Researcher: The target is an AlpA family phage regulatory protein from Alteromonadaceae, possibly just one domain of it.

Its sequence is: MTDVTILRLPEVLLKSGSKRSTLWQHIKAGLFVPPIKLGGRSSGFIKHEVDAIIAAHAVGMDDKEVKDLVVKLVEKRKESASKLLQELVA

The starting binder is a nanobody, numbered sequentially rather than by an antibody scheme: EVQLQASGGGFVQPGGSLRLSCAASGYDLSDLSMGWFRQAPGKEREFVSAIGTALVSVTYYADSVKGRFTISRDNSKNTVYLQMNSLRAEDTATYYCAPGYYFLRNRNADDYDYWGQGTQVTVSS

Here is the predicted structure of the unmutated complex.
Amino acid sequence: MTDVTILRLPEVLLKSGSKRSTLWQHIKAGLFVPPIKLGGRSSGFIKHEVDAIIAAHAVGMDDKEVKDLVVKLVEKRKESASKLLQELVA
Amino acid sequence: EVQLQASGGGFVQPGGSLRLSCAASGYDLSDLSMGWFRQAPGKEREFVSAIGTALVSVTYYADSVKGRFTISRDNSKNTVYLQMNSLRAEDTATYYCAPGYYFLRNRNADDYDYWGQGTQVTVSS
Repeated sequence: MTDVTILRLPEVLLKSGSKRSTLWQHIKAGLFVPPIKLGGRSSGFIKHEVDAIIAAHAVGMDDKEVKDLVVKLVEKRKESASKLLQELVA
Repeated sequence: EVQLQASGGGFVQPGGSLRLSCAASGYDLSDLSMGWFRQAPGKEREFVSAIGTALVSVTYYADSVKGRFTISRDNSKNTVYLQMNSLRAEDTATYYCAPGYYFLRNRNADDYDYWGQGTQVTVSS
């Protein structure tokens, strides 16, 4: 996907149905994806990552499986950036 | 702003049926997992049923309603339904719908924040 949709915290709280404190606890526990910095004091969430976590819970993934998914999603952020840089310098 | 509206309640005799609807304006419900909760007077809000997103429409039920209630979605109408059959007096409650992603593991209403208006279901002879 060449387009990345960014969600701000209010929409993420709606999609998860969660209180802010609950979402924060899940992020700290590795059960939800962390936000990304958008510049200045701004941050947001990547929509396809949020949707993936929601789907994982809907199909009954346990906490270990969800934590593994979060790790993979975060690593994919770094991998995509690294791949682009390699193409530019090659 | 997203507004969730539960409707379809009413008076019904034991053994009867009702279908509740949960609709939203301003947001595509196909992206949400949705749950039904109910609250009888003097009791805490309790989990009834949940359905996953449109792409992953797995359903879950509280033991007390399993086999009698069916949750479904109609994405063309942006609506989630709760078909309630074989109704009993103990099903009398205000029914609420809410988004949430963790209903399989966390059925505690206190951990969810986005509640629409409820609809009253009264089962009485």

Where does it sit?

Modeller: It covers the target helix carrying E11, L14 and K15, the loop from G17 to K19, and a patch running from I53 to D63. All structures and binding changes here are computed, with no measurement to confirm them. Each variant is compared with its parent, the best design up to that point.

Researcher: In the binder's CDR3, Y101 lies against target S16, F32, I53, I54 and H57, with hydrogen bonds to H26 and the S16 backbone. What does Y101->E do?

Modeller: Computed binding goes down, and the variant cannot be placed on the target with confidence. A charged carboxylate is probably costly to bury in this largely nonpolar patch. The starting design remains the parent.

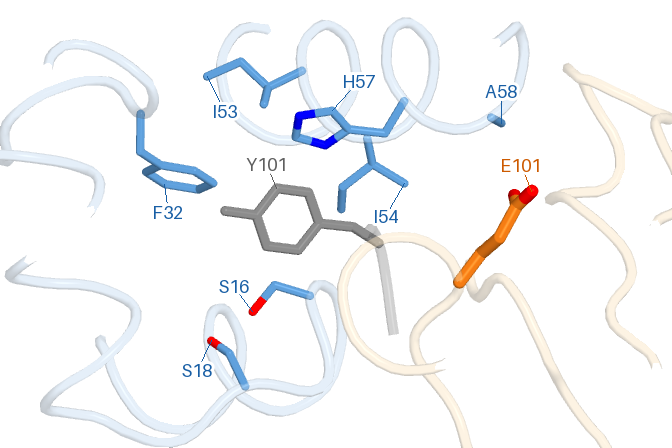
Y101->E is shown with the old side chain in gray, the new one in orange, and target residues including F32, I53, I54 and H57 in blue. The close-ups each come from a single predicted structure, whose polar contacts are dashed; some don't hold up in repeat predictions, and the text doesn't count them.

Researcher: Y112, also in CDR3, rests on target G17. How does Y112->N fare?

Modeller: The variant is predicted to bind more tightly and becomes the parent. N112 still touches G17. Elsewhere, binder L32 gains contact with target L14, and binder L104 with target H57 and A58, while binder Y101 loses its hydrogen bond to target H26. The smaller residue may let the loops settle differently.

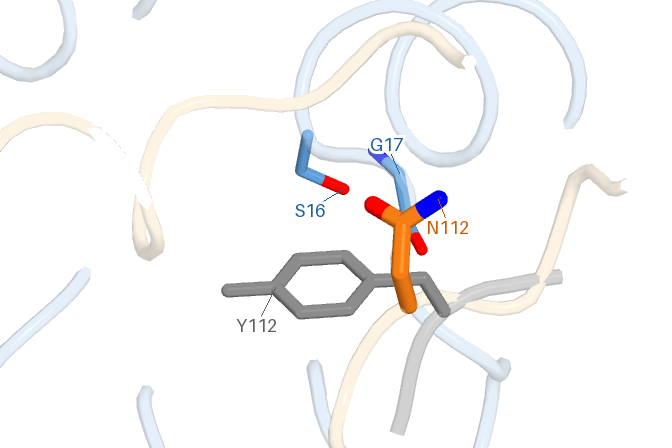
Y112->N is shown beside target S16 and G17.

Researcher: Binder Y101 still lies against target S16, F32, I53, I54 and H57. What about Y101->I?

Modeller: Computed binding is about level, so tyrosine stays. Isoleucine keeps S16, I54 and H57 and makes a backbone hydrogen bond with S16, but misses F32 and I53. Binder Y27 adds a hydrogen bond to target K15. Set beside the glutamate result, this suggests that hydrophobic bulk matters more here than an aromatic ring.

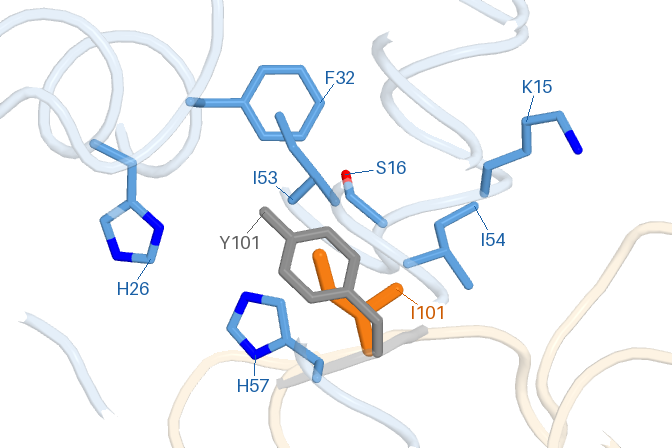
Y101->I is shown among target S16, F32, I53, I54 and H57.

Researcher: R105 in CDR3 forms a salt bridge with target D63, touches D62 and hydrogen-bonds to the M61 backbone. What happens with R105->Y?

Modeller: By the model, the variant is less likely to bind, and it is dropped. Tyrosine finds no lasting contact. Binder Y102 gains a backbone hydrogen bond with target S16, but binder L104 and Y114 lose target H57 and L13, respectively. Arginine's charge and reach probably suit this acidic stretch better.

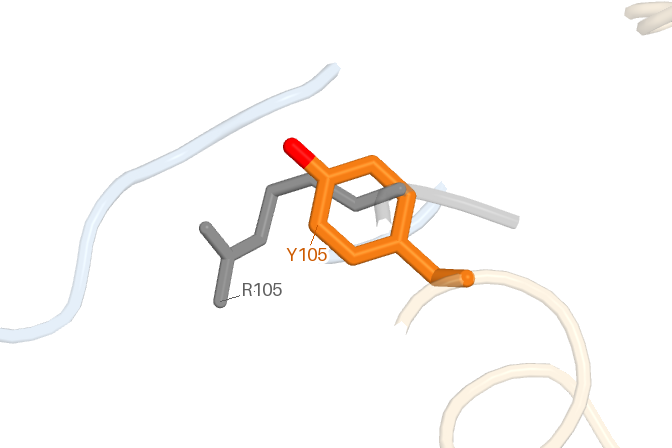
R105->Y is shown with the old binder laid onto the new pose and no target residue near enough to draw.

Researcher: In the current parent, D31 in CDR1 makes only a backbone hydrogen bond to target K15. And D31->E?

Modeller: That edit is computed to be favorable and is carried forward. Glutamate keeps the hydrogen bond and forms salt bridges with target K15 and K47. Its extra methylene likely helps it reach both lysines, which seems to outweigh coming near the negative charge of target D51.

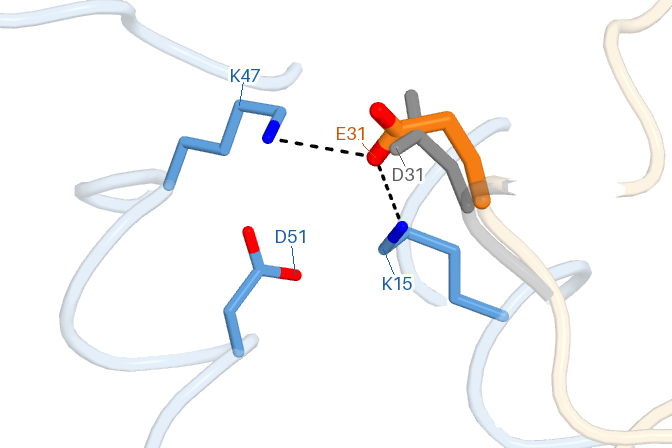
D31->E is shown with target K15, K47 and D51.

Researcher: P99 in CDR3 sits against target L14. What comes of P99->G?

Modeller: Computed binding goes down sharply, so proline is retained. No reliable bound arrangement emerges. Glycine removes a nonpolar ring and frees the backbone, so the edit may cost both the L14 contact and the shape of the loop.

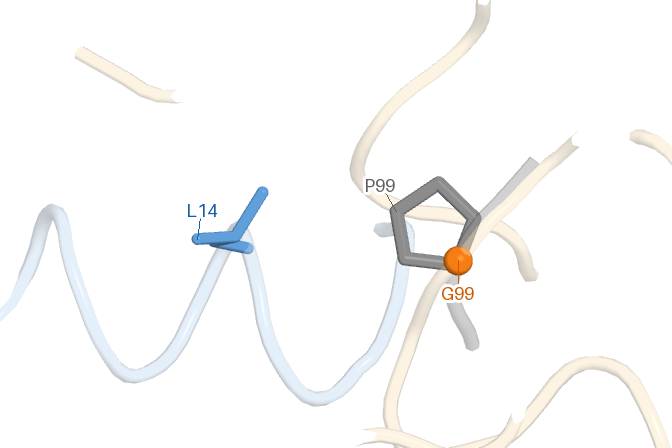
P99->G is shown near target L14, with the variant laid onto the parent's pose.

Researcher: S33 in CDR1 only grazes target I54. How about S33->G?

Modeller: The variant is predicted to bind more weakly and is set aside. Glycine has no persistent contact with the target. Losing so light a touch hardly explains the result, though added flexibility in CDR1 could contribute.

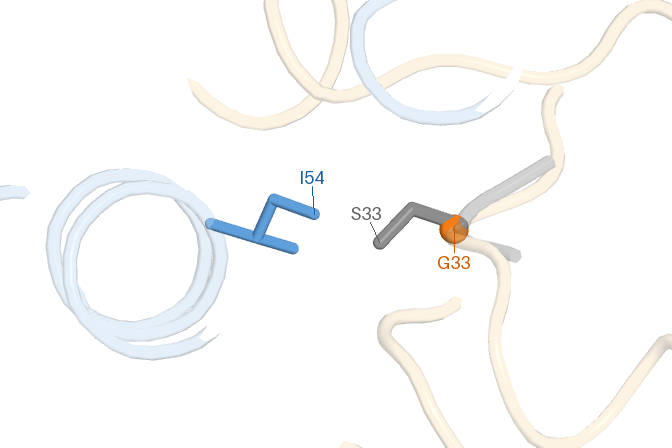
S33->G is shown beside target I54.

Researcher: G100 in CDR3 brushes target L14, K15, S16 and G17. What does G100->L give?

Modeller: It is computed to be strongly unfavorable, and the parent stands. Leucine just skims S16. Binder L104 shifts from target H57 and A58 to G60, while binder Y60 gains contact with target A58 and binder D111 hydrogen-bonds to target T22. There is probably too little room for a side chain, forcing a rearrangement.

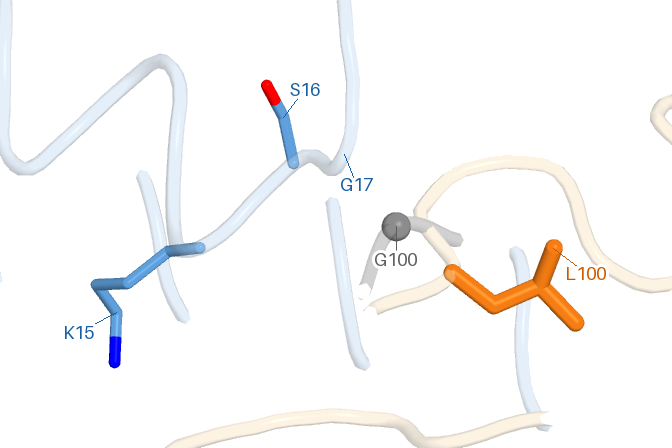
G100->L is shown with target K15, S16 and G17.

Researcher: And G100->D, at that same position alongside target L14 to G17?

Modeller: The model makes this variant far less likely to bind, so glycine remains. Aspartate holds no contact, even with target K15. With both a nonpolar and a charged replacement faring badly, the likely requirement is glycine's small size or its backbone freedom.

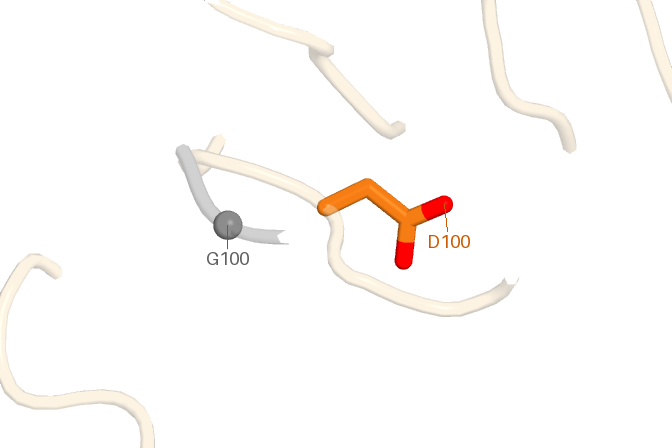
G100->D is shown with the old binder laid onto the new pose and no target residue within drawing range.

Researcher: M34 in CDR1 has no regular contact with the target. What is the result of M34->I?

Modeller: Computed binding goes up, and this variant is the new parent. I34 does not engage the target either, but binder Y102 gains contact with target H57. The effect may be indirect, through packing inside the nanobody, though the contacts do not establish that.

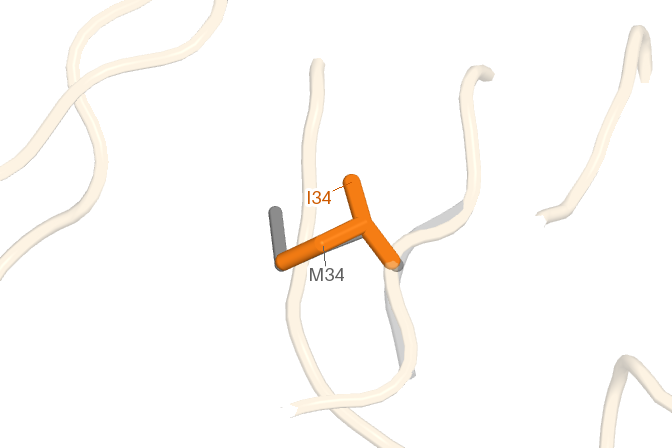
M34->I is shown with no target residue close enough to draw.

Researcher: L104 in CDR3 leans on target H57 and A58. What about L104->F?

Modeller: Predicted binding is essentially unchanged, and leucine is kept. Phenylalanine covers the same residues. Binder Y114 gains target L13, while binder Y101, Y102 and D113 lose their respective contacts with target I53, H57 and T22. The position seems to accept a larger nonpolar group without profiting from it.

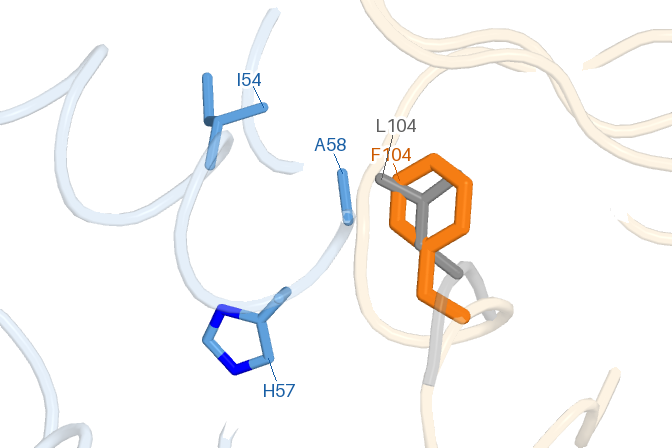
L104->F is shown with target I54, H57 and A58.

Researcher: Binder R105 now touches target H57 as well as M61, D62 and D63. How does R105->Y fare in this parent?

Modeller: It is predicted to bind much more weakly, so arginine stays. This time tyrosine touches H57 and D63 and hydrogen-bonds to D63, but the salt bridge and the M61 bond are gone. Among other shifts, binder Y102 and L104 lose target H57. Both attempts suggest that a neutral ring cannot replace the positive charge.

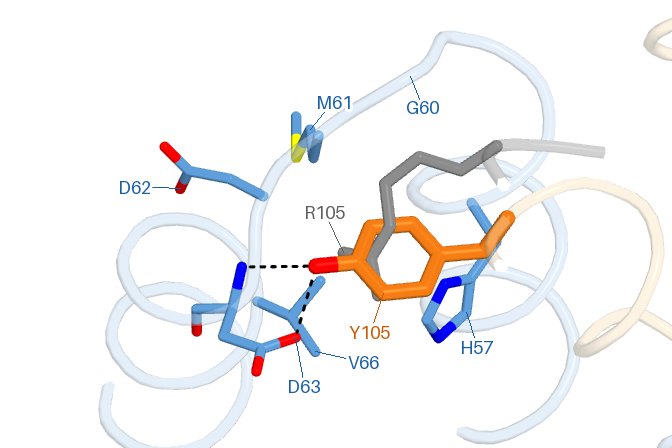
R105->Y is shown with target H57, M61, D62 and D63.

Researcher: L32 in CDR1 nestles against target L14 and K15. What follows from L32->Y?

Modeller: Computed binding goes down steeply, and the edit is discarded. Tyrosine keeps both contacts and hydrogen-bonds to target E11, but binder Y27 loses its own hydrogen bond and packing with E11. The larger ring may crowd out its neighbor, so a new hydrogen bond need not be a net gain.

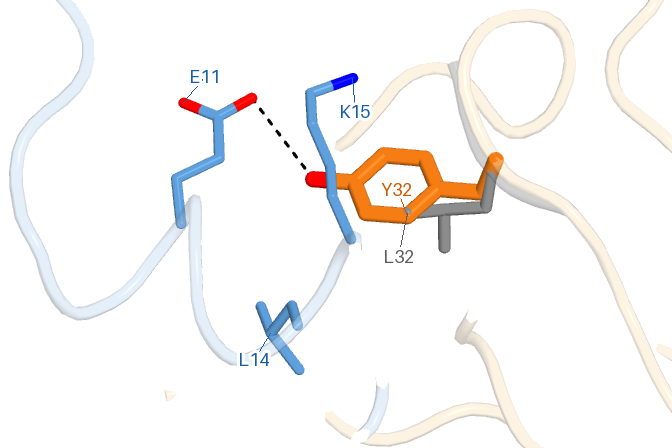
L32->Y is shown with target E11, L14 and K15.

Researcher: What if that leucine on target L14 and K15 becomes its isomer, L32->I?

Modeller: The variant is much less likely to bind, by the model, and leucine stays. Isoleucine touches only K15. Binder D113 gains a salt bridge with target K19 but loses G17 and S18, and binder R105 loses target D62. Branching nearer the backbone probably changes the fit, despite the equal size.

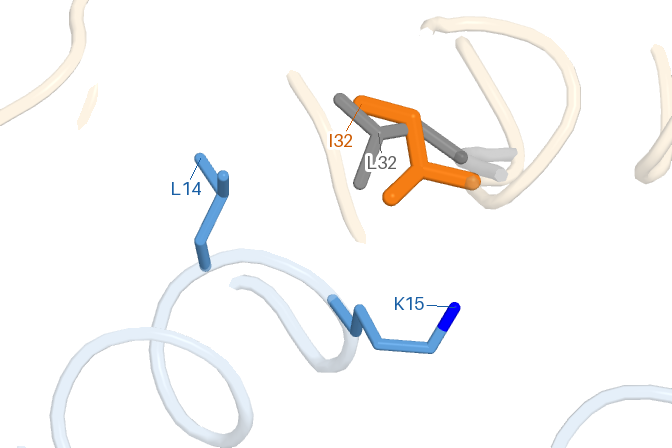
L32->I is shown beside target L14 and K15.

Researcher: Y102 in CDR3 contacts target H26 and H57, with a hydrogen bond to H26. What does Y102->F do?

Modeller: Computed binding holds roughly steady, and the parent is unchanged. Phenylalanine stays against H26 but gives up the hydrogen bond and the H57 contact. The hydroxyl therefore appears to contribute little overall.

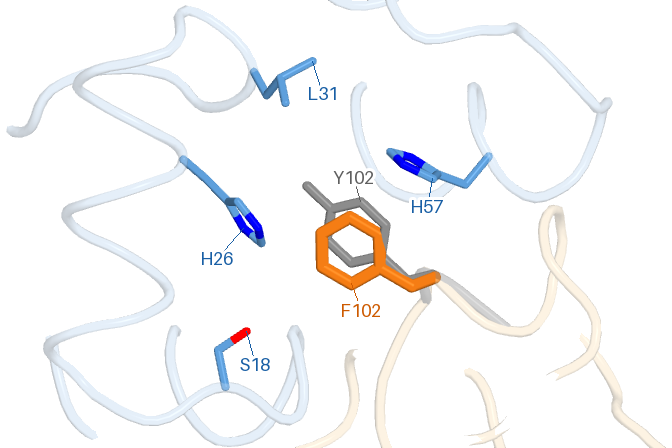
Y102->F is shown with target S18, H26, L31 and H57.

Researcher: Back at binder L32, against target L14 and K15, how does L32->M turn out?

Modeller: The edit is computed to be highly unfavorable and is not kept. Methionine holds L14 but loses K15. Binder Y114 gains target L13 and binder E31 is no longer close to target D51, yet neither compensates. Taken together, the replacements suggest that leucine's particular shape matters.

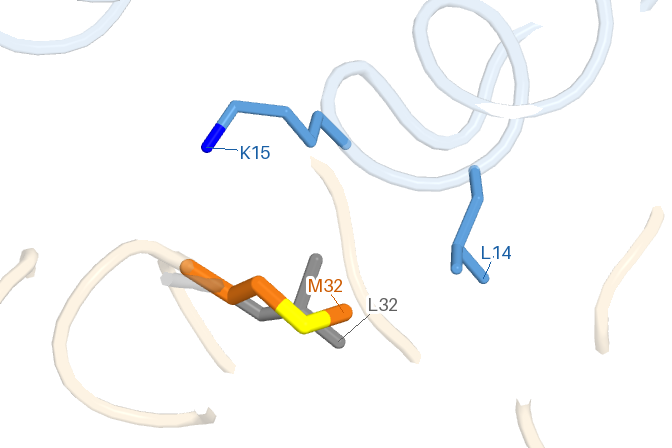
L32->M is shown next to target L14 and K15.

Researcher: Binder P99 still rests on target L14. What about P99->E?

Modeller: The variant is predicted to bind far more weakly, and proline remains. As with glycine, it has no trustworthy placement on the target. Both replacements lack proline's ring, which points to a need for its backbone restraint, its nonpolar contact, or both.

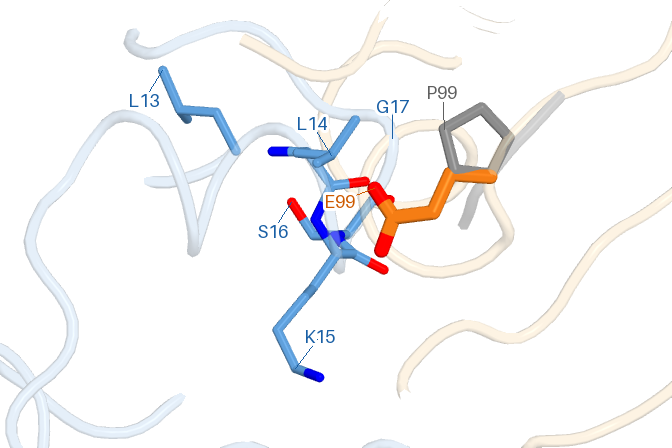
P99->E is shown near target L13 to G17, with the variant laid onto the parent's pose.

Researcher: Which design comes out best overall?

Modeller: The one carrying Y112->N, D31->E and M34->I. By the model it is far more likely to bind than the starting design, although confidence in its predicted interface is only moderate.

Its sequence is: EVQLQASGGGFVQPGGSLRLSCAASGYDLSELSIGWFRQAPGKEREFVSAIGTALVSVTYYADSVKGRFTISRDNSKNTVYLQMNSLRAEDTATYYCAPGYYFLRNRNADDNDYWGQGTQVTVSS

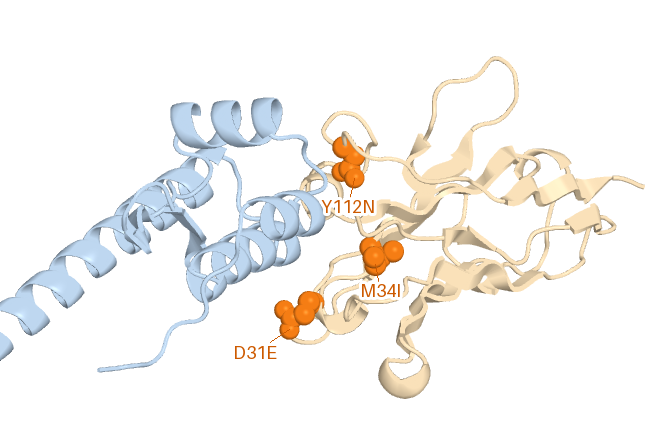
The whole final complex is shown with the target in pale blue, the binder in pale orange, and side chains that differ from the start as orange spheres.

Researcher: So what does this target want from a binder?

Modeller: The predictions favor a close nonpolar fit around target L14, supplied by binder V2, Y27, L32 and P99, with glycine at binder position 100. Over target I54, H57 and A58 and the nearby H26, they favor hydrophobic or aromatic side chains at binder positions 101, 102 and 104, with some latitude in shape. They also favor long, complementary charges: binder E31 for target K15 and K47, and binder R105 for target D63. Binder N112 and I34 seem to help indirectly.

The binder edits they argue against are an acid at 101, a side chain at 100, tyrosine in place of R105, glycine at 33, and replacing P99 or L32, even when the substitute for leucine is as similar as isoleucine or methionine.